# Varying a nanobody against a Bacteroides peptidase-domain protein

The target is the peptidase S24/S26A/S26B/S26C domain-containing protein from Bacteroides cellulosilyticus.

Target sequence, possibly a single domain: MAGAFSGDQVVLDYECERFVVPTFKGAEFLISVKGSSMYPKYNSGDIVACKRIPLQDIYFQWNKVYVLDTDQGALIKRVKPGSDKNHILIVSDNTNYDPFELPLSRIYNVALVIGVIRLE

Starting nanobody, numbered sequentially: EVQLQASGGGLVQAGGSLRLSCAASRSLGSFKVLGWYRQAPGKQRELVASILSDGSTNYPDSVKGRFAISRDNAENTVYLQMNSLKPEDTAVYYCNTKTFFLQEFWGQGTQVTVSS

Predicted structure:
Amino acid sequence: MAGAFSGDQVVLDYECERFVVPTFKGAEFLISVKGSSMYPKYNSGDIVACKRIPLQDIYFQWNKVYVLDTDQGALIKRVKPGSDKNHILIVSDNTNYDPFELPLSRIYNVALVIGVIRLE
Amino acid sequence: EVQLQASGGGLVQAGGSLRLSCAASRSLGSFKVLGWYRQAPGKQRELVASILSDGSTNYPDSVKGRFAISRDNAENTVYLQMNSLKPEDTAVYYCNTKTFFLQEFWGQGTQVTVSS
């Protein structure tokens, strides 16, 4: 659950903490990036703002970055059309990682990445 | 949907030990936080132990040094080892998980009763 403050700020859940941030339109929670597969777009340790997308009759915006909650863990990846309507193509922006197809049946939840918070 | 099956509660004398188990219906690697909570009659539910995906653990002072949380990824099972039990540890114990999408799931409770 997010949002407890008035004005242009919202409290978003992040792990076991709550953050007060400027409102990202549509953002519902924050998640940290682990690993290098989305380098150079995202560095490990970046925090991404996420908008949950309902799975029923999901309509992916192709070539956008999503967080996917799968039976093998959470993925942050670029999503492209798969070989048929029941699959999507998972693409890492780091070209050292090969793309792979993922059946929609292995996905529990989907969120669109709509922002990033990065500390230098 | 995540199902959590807690077991291992029972009656034990003070100073004794119990090991609680919580079997999960999906890979433990898919969870951000795994934990145990307890609730005595008339009291608020309180955290007893948690373990994060990076392996770090957290315990309140009331159980630190006596309780240990662990996990077995091959068995999809989270454990709570409870040693040096005291009558004030008497409660219903619940396992709990939180996903990376911050969805929270609770198991059914298992009763732990510590007699003096």

All structures and effects on binding here are computational predictions, not measurements.

## Variant 1

The nanobody substitutions Thr57Val in CDR2 and Phe100Trp and Phe101Trp in CDR3 scored below the starting design. Originally, Thr57 had no steady contact, Phe100 touched target Ala74, and Phe101 lay against a patch including target Phe29, Val67 and Val110. The variant could not be placed confidently, leaving the cause unclear.

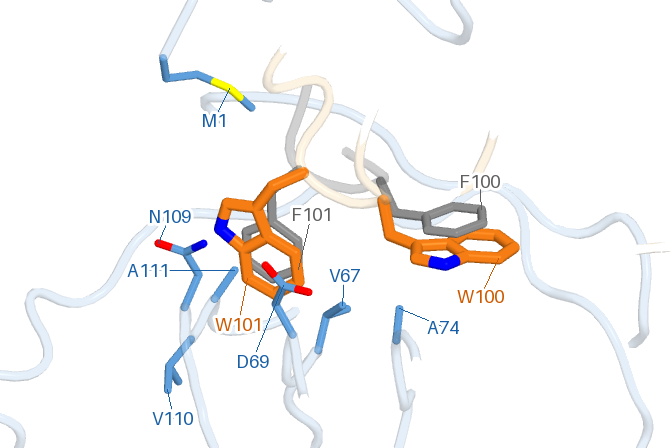
Phe100Trp and Phe101Trp near target Val67, Ala74 and Val110, with old side chains gray, new ones orange and target residues blue. Throughout, dashed lines are the polar contacts of just the one model drawn; the text goes by what most predictions agree on, which may be fewer bonds.

## Variant 2

Asp54Ala in CDR2, together with Phe101Trp, produced a large predicted gain and became the best design so far. Asp54 had lacked a steady partner, whereas Ala54 packed against target Glu15 and hydrogen-bonded to it through the backbone. Removing a negative charge near that glutamate plausibly helped. Trp101 kept most of the phenylalanine's contacts and added a hydrogen bond to the target's Val110 backbone.

The pose shifted, moving Phe100 from target Ala74 to Phe29 and Ile31, while CDR1 gained hydrogen bonds to target Asp69 and Asp71. Neither substitution can be credited alone.

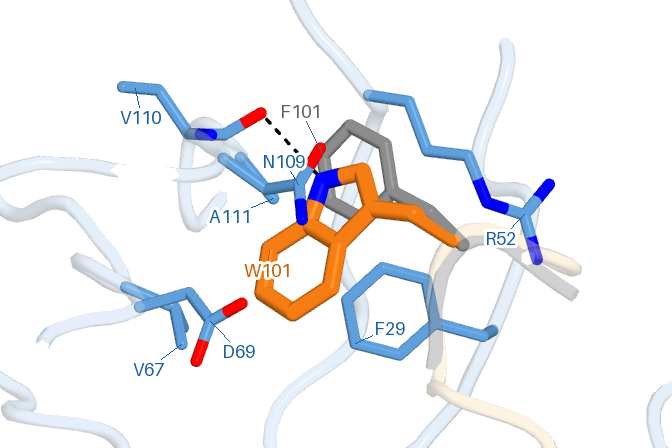
Phe101Trp beside target Phe29, Arg52 and Val110, with the old binder laid onto the new pose.

## Variant 3

Ala54Asp, Phe100Tyr and Trp101Phe came out far behind in the prediction. No reliable pose emerged. Both recent substitutions had been undone, so the added hydroxyl at position 100 could not be judged separately.

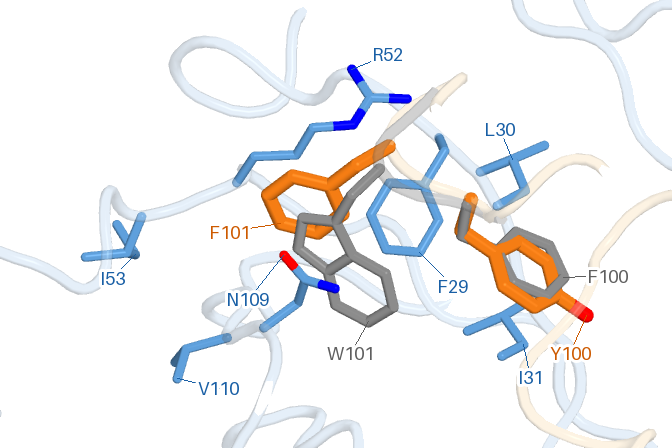
Phe100Tyr and Trp101Phe near target Phe29, Ile31 and Val110, with the variant laid onto the earlier pose.

## Variant 4

Combining Gly55Arg, Phe100Trp and Leu102His gave a predicted loss. Gly55 had grazed target Glu15, but arginine found no steady partner despite its complementary charge. Trp100 retained the phenylalanine's contacts, and His102 lay against target Arg52 as leucine had. The pose moved, however, separating Trp101 from target Val67 and breaking Ser27's backbone bond with target Asp71, which may explain the decline.

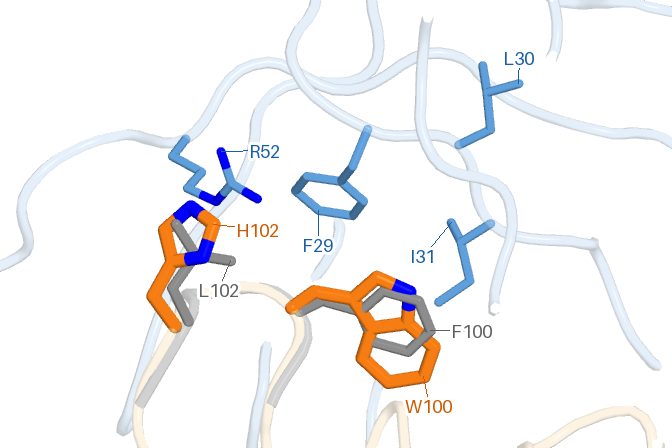
Phe100Trp and Leu102His with target Phe29, Ile31 and Arg52.

## Variant 5

With Gly29Leu, Leu52Thr and Trp101Phe, the nanobody underperformed badly in silico. Leu29 in CDR1 only brushed the target, much like glycine. The shorter Thr52 lost leucine's packing on target Glu15, and Phe101 lacked the bond to the target's Val110 backbone. In the shifted pose, Ser27 and Ser30 also lost their hydrogen bonds. New packing on target Ala74 and Asp13 apparently could not compensate.

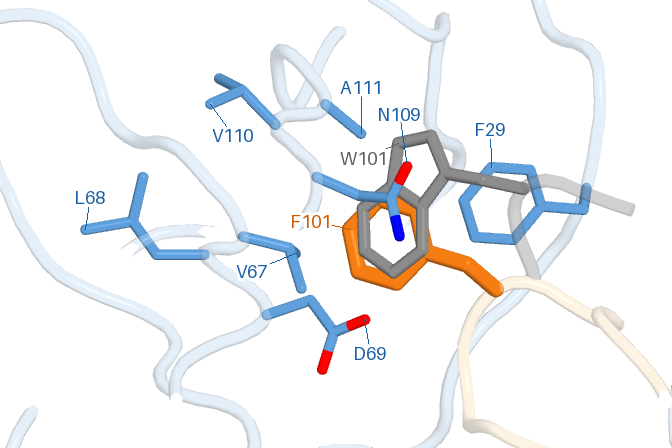
Trp101Phe among target Phe29, Val67 and Val110.

## Variant 6

Ser27Asn and Leu52Tyr came out ahead in the prediction, making this the best design so far. Asn27 gave up serine's backbone bond with target Asp71 but touched target Gly73 as well as Gln72. Tyr52 extended leucine's packing from target Glu15 to Cys16. The broad aromatic ring may cover this loop better, although the two substitutions were not tested separately.

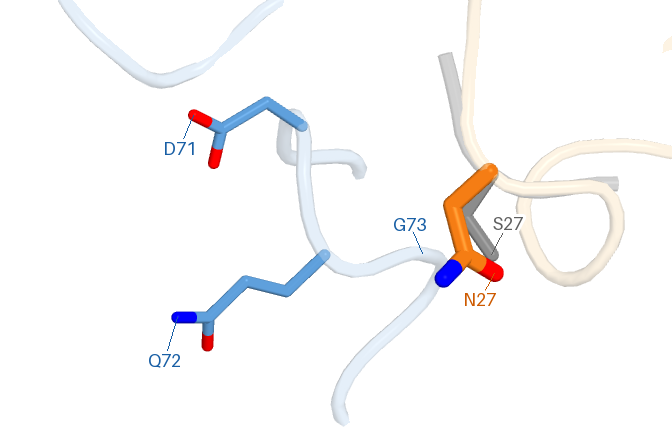
Ser27Asn beside target Asp71, Gln72 and Gly73.

## Variant 7

Asn27Ser, Thr57Val and Phe100Trp brought a further predicted gain and were carried forward. Ser27 recovered its backbone bond with target Asp71, while Val57, like threonine, only skimmed target Cys16. Trp100 kept the packing on target Phe29 and Ile31, reached Ala74 and added a hydrogen bond to the Leu30 backbone. Tryptophan suits such a site because it combines a large nonpolar face with an NH donor.

In CDR1, Arg26 gained a salt bridge with target Asp71, and Ser30 exchanged its bond to target Asp69 for one to the Gly73 backbone. The design now contained all three substitutions from variant 1, suggesting that their value depended on the surrounding residues.

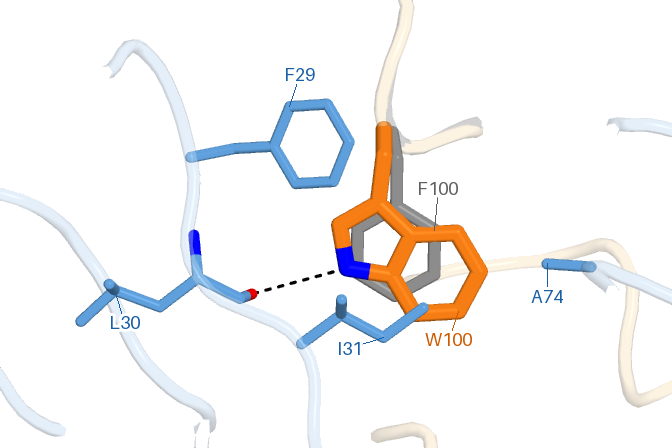
Phe100Trp with target Phe29, Leu30, Ile31 and Ala74.

## Variant 8

Val57Thr paired with Trp101Phe scored far below the best design so far, now variant 7. The prediction gave no dependable pose. Since Val57 hardly met the target, the likelier cause was replacing Trp101 with a smaller ring that cannot donate a hydrogen bond.

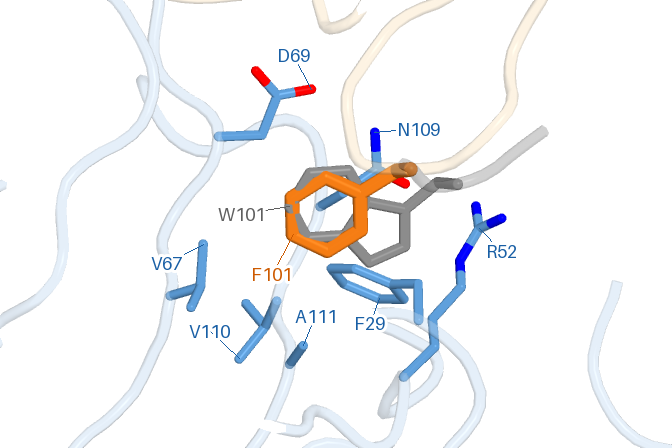
Trp101Phe near target Phe29, Arg52, Val67 and Val110.

## Variant 9

A large predicted loss followed Tyr52His and Trp100Gln. The binder's position became uncertain. Both substitutions introduced smaller, more polar side chains where rings had covered the target, at Glu15 and Cys16 for Tyr52 and at Phe29 and Ile31 for Trp100. Reduced packing at either site could be responsible.

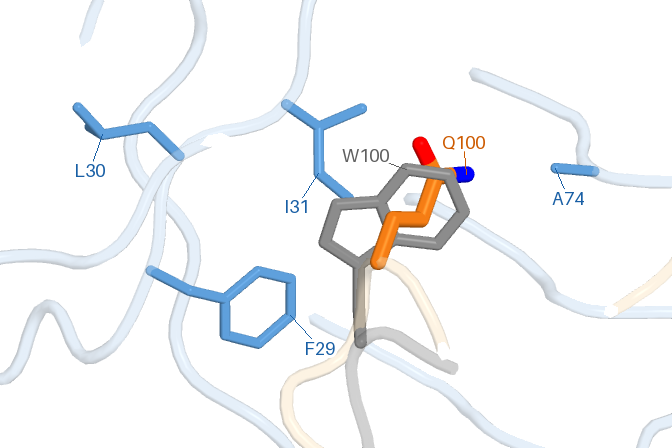
Trp100Gln near target Phe29, Leu30 and Ile31.

## Variant 10

Ser30Ile and Ser56Gly fell far behind in the prediction. Ser30 had hydrogen-bonded to the target backbone at Thr70 and Gly73, whereas isoleucine simply packed on target Asp69 and Ala74. Ser56 had held target Glu15 through both side chain and backbone, but glycine made no steady contact.

Arg26 and Ser27 also lost hold of target Asp71, although the binder's Lys32 gained a salt bridge with target Asp13. Small hydroxyl-bearing side chains appear well suited to these polar loops.

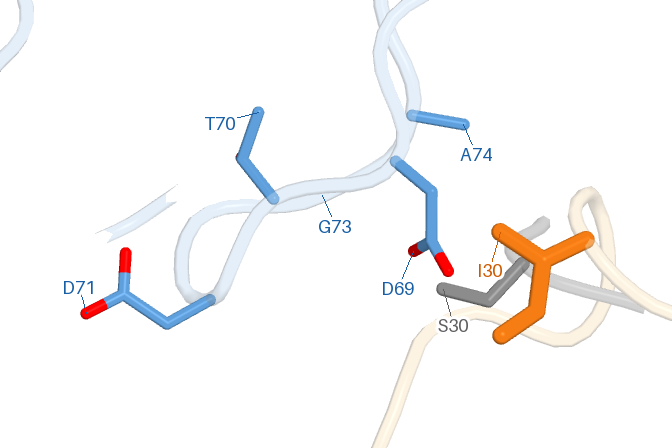
Ser30Ile among target Asp69, Thr70, Gly73 and Ala74.

## Variant 11

Ser53Val with Trp101Phe underperformed by a wide margin in silico. No pose was convincing. Ser53 had bonded to target Glu15 and Lys34 through its backbone, and to Lys34 through its hydroxyl, which valine lacks. Its role remained uncertain because phenylalanine at 101 had already accompanied large losses.

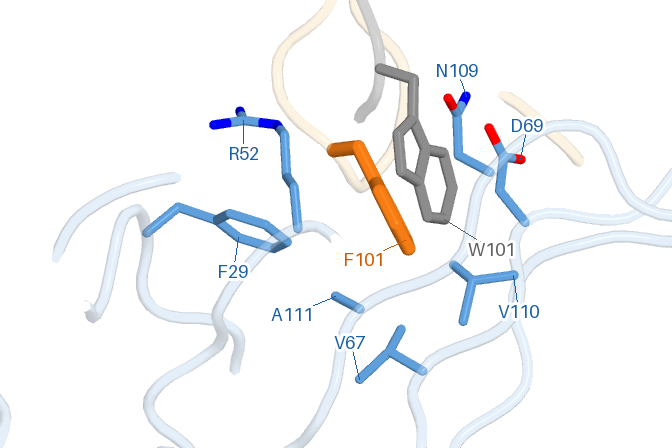
Trp101Phe beside target Val67, Asn109 and Val110.

## Variant 12

The pair Ala54Asp and Trp100Tyr led to a steep predicted loss. The complex had no trustworthy arrangement. Aspartate may have been repelled by target Glu15, which Ala54 had touched, while tyrosine may not have reproduced tryptophan's bond to the target's Leu30 backbone.

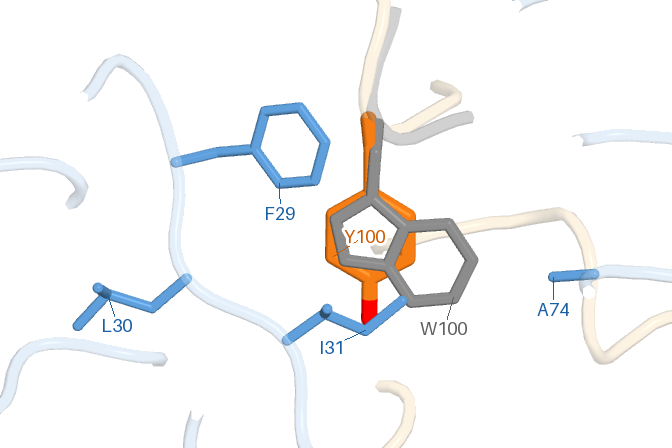
Trp100Tyr with target Phe29, Leu30 and Ala74.

## Variant 13

Ala54His and Trp100Met scored far below the best design so far. Again the pose was unresolved. Histidine is normally uncharged, so bulk may also matter where Ala54 sat against target Glu15. Alternatively, methionine, though hydrophobic, may have been a poor replacement for Trp100's flat ring and NH donor.

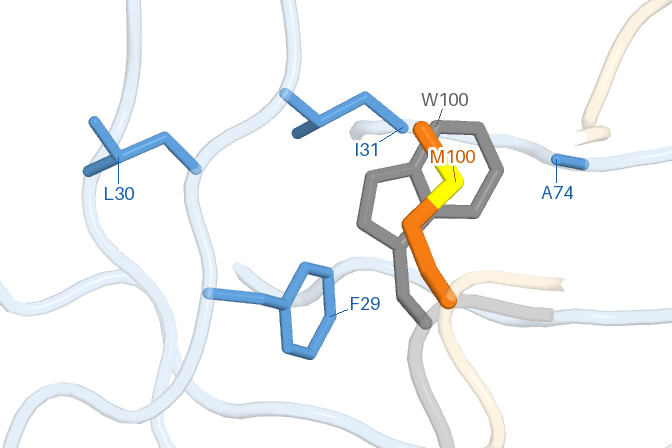
Trp100Met near target Phe29, Leu30 and Ile31.

## Variant 14

Together, Arg26Lys, Ser53Thr and Gln103Ile came out far behind in the prediction. Without a credible pose, the causes could only be inferred. Arg26 had bridged target Asp69 and Asp71 and packed on Tyr108, an arrangement lysine's single amine might not sustain. Threonine added bulk where Ser53 met target Glu15 and Lys34, and isoleucine could not supply Gln103's hydrogen bond to target Asn109.

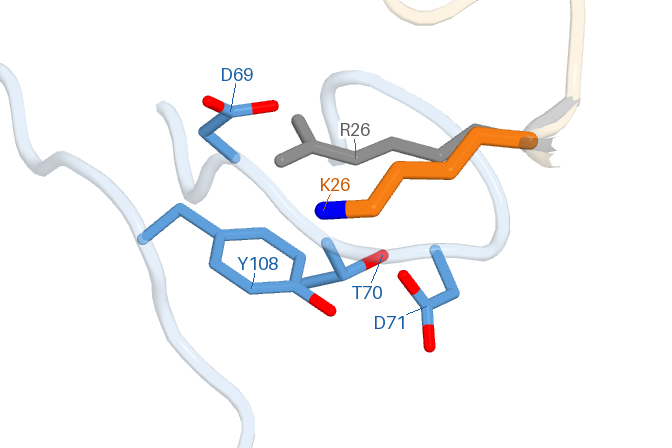
Arg26Lys near target Asp69, Asp71 and Tyr108, with the variant laid onto the earlier pose.

## Variant 15

Ala54Asp, Trp100Phe and Trp101Phe caused a large predicted loss. Restoring these three starting residues left no well-defined pose, even with Tyr52 and Val57 retained. It removed both tryptophan donors and returned a negative charge to the loop facing target Glu15, and either could have contributed.

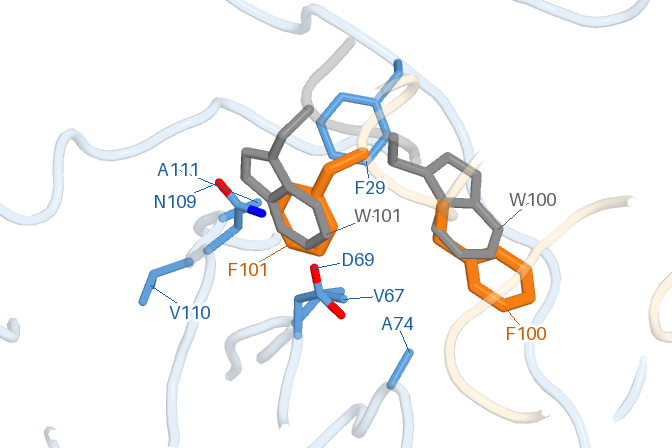
Trp100Phe and Trp101Phe near target Phe29, Ala74 and Val110.

## Variant 16

Val57Thr and Leu102Glu scored about level with the best design so far and were not kept. Position 57 still only grazed target Cys16. Glu102 replaced leucine's packing on target Arg52 with a salt bridge, whose benefit may have been offset by the cost of shedding water. The tolerance of Thr57 here further implicated Trp101Phe in variant 8.

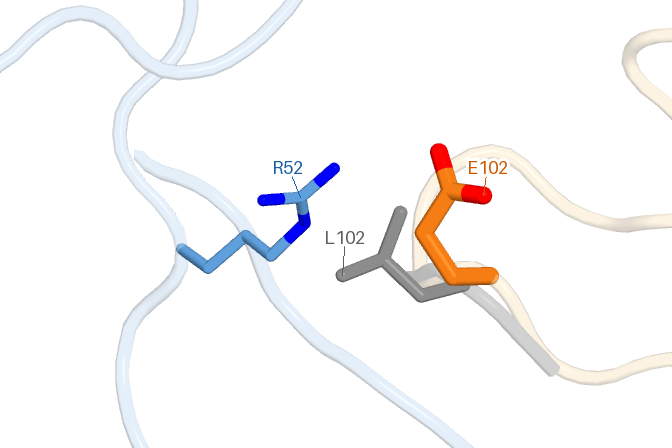
Leu102Glu beside target Arg52.

## What the predictions favor

Variant 7 was best overall, scoring far above the start with a confidently predicted interface. It carried Leu52Tyr, Asp54Ala, Thr57Val, Phe100Trp and Phe101Trp.

Final sequence: EVQLQASGGGLVQAGGSLRLSCAASRSLGSFKVLGWYRQAPGKQRELVASIYSAGSVNYPDSVKGRFAISRDNAENTVYLQMNSLKPEDTAVYYCNTKTWWLQEFWGQGTQVTVSS

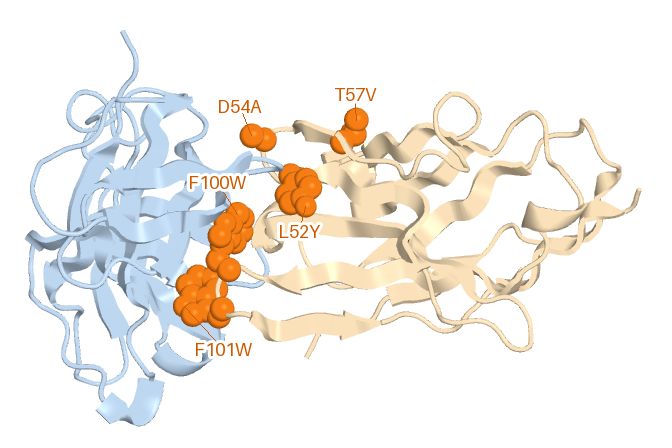
The final complex, with the target pale blue, the binder pale orange and side chains that differ from the start as orange spheres.

In CDR3, the predictions favor tryptophan at 100 and 101, covering the target's nonpolar surface around Phe29, Ile31 and Val67 while bonding to its backbone at Leu30 and Val110. Gln103 adds a hydrogen bond to target Asn109.

In CDR2, they favor an aromatic Tyr52, a small uncharged Ala54, and serines at 53 and 56 to engage the target around Glu15 and Lys34. In CDR1, they favor Arg26 against target Asp69 and Asp71, with Ser27 and Ser30 bonding to the nearby target backbone. Binder positions 57 and 102 appear more permissive.

The predictions argue against an acidic or bulky residue at 54, smaller replacements for either tryptophan, and loss of the serine hydroxyls at 30, 53 and 56. Because every variant combined substitutions, these preferences are inferences from the overall pattern.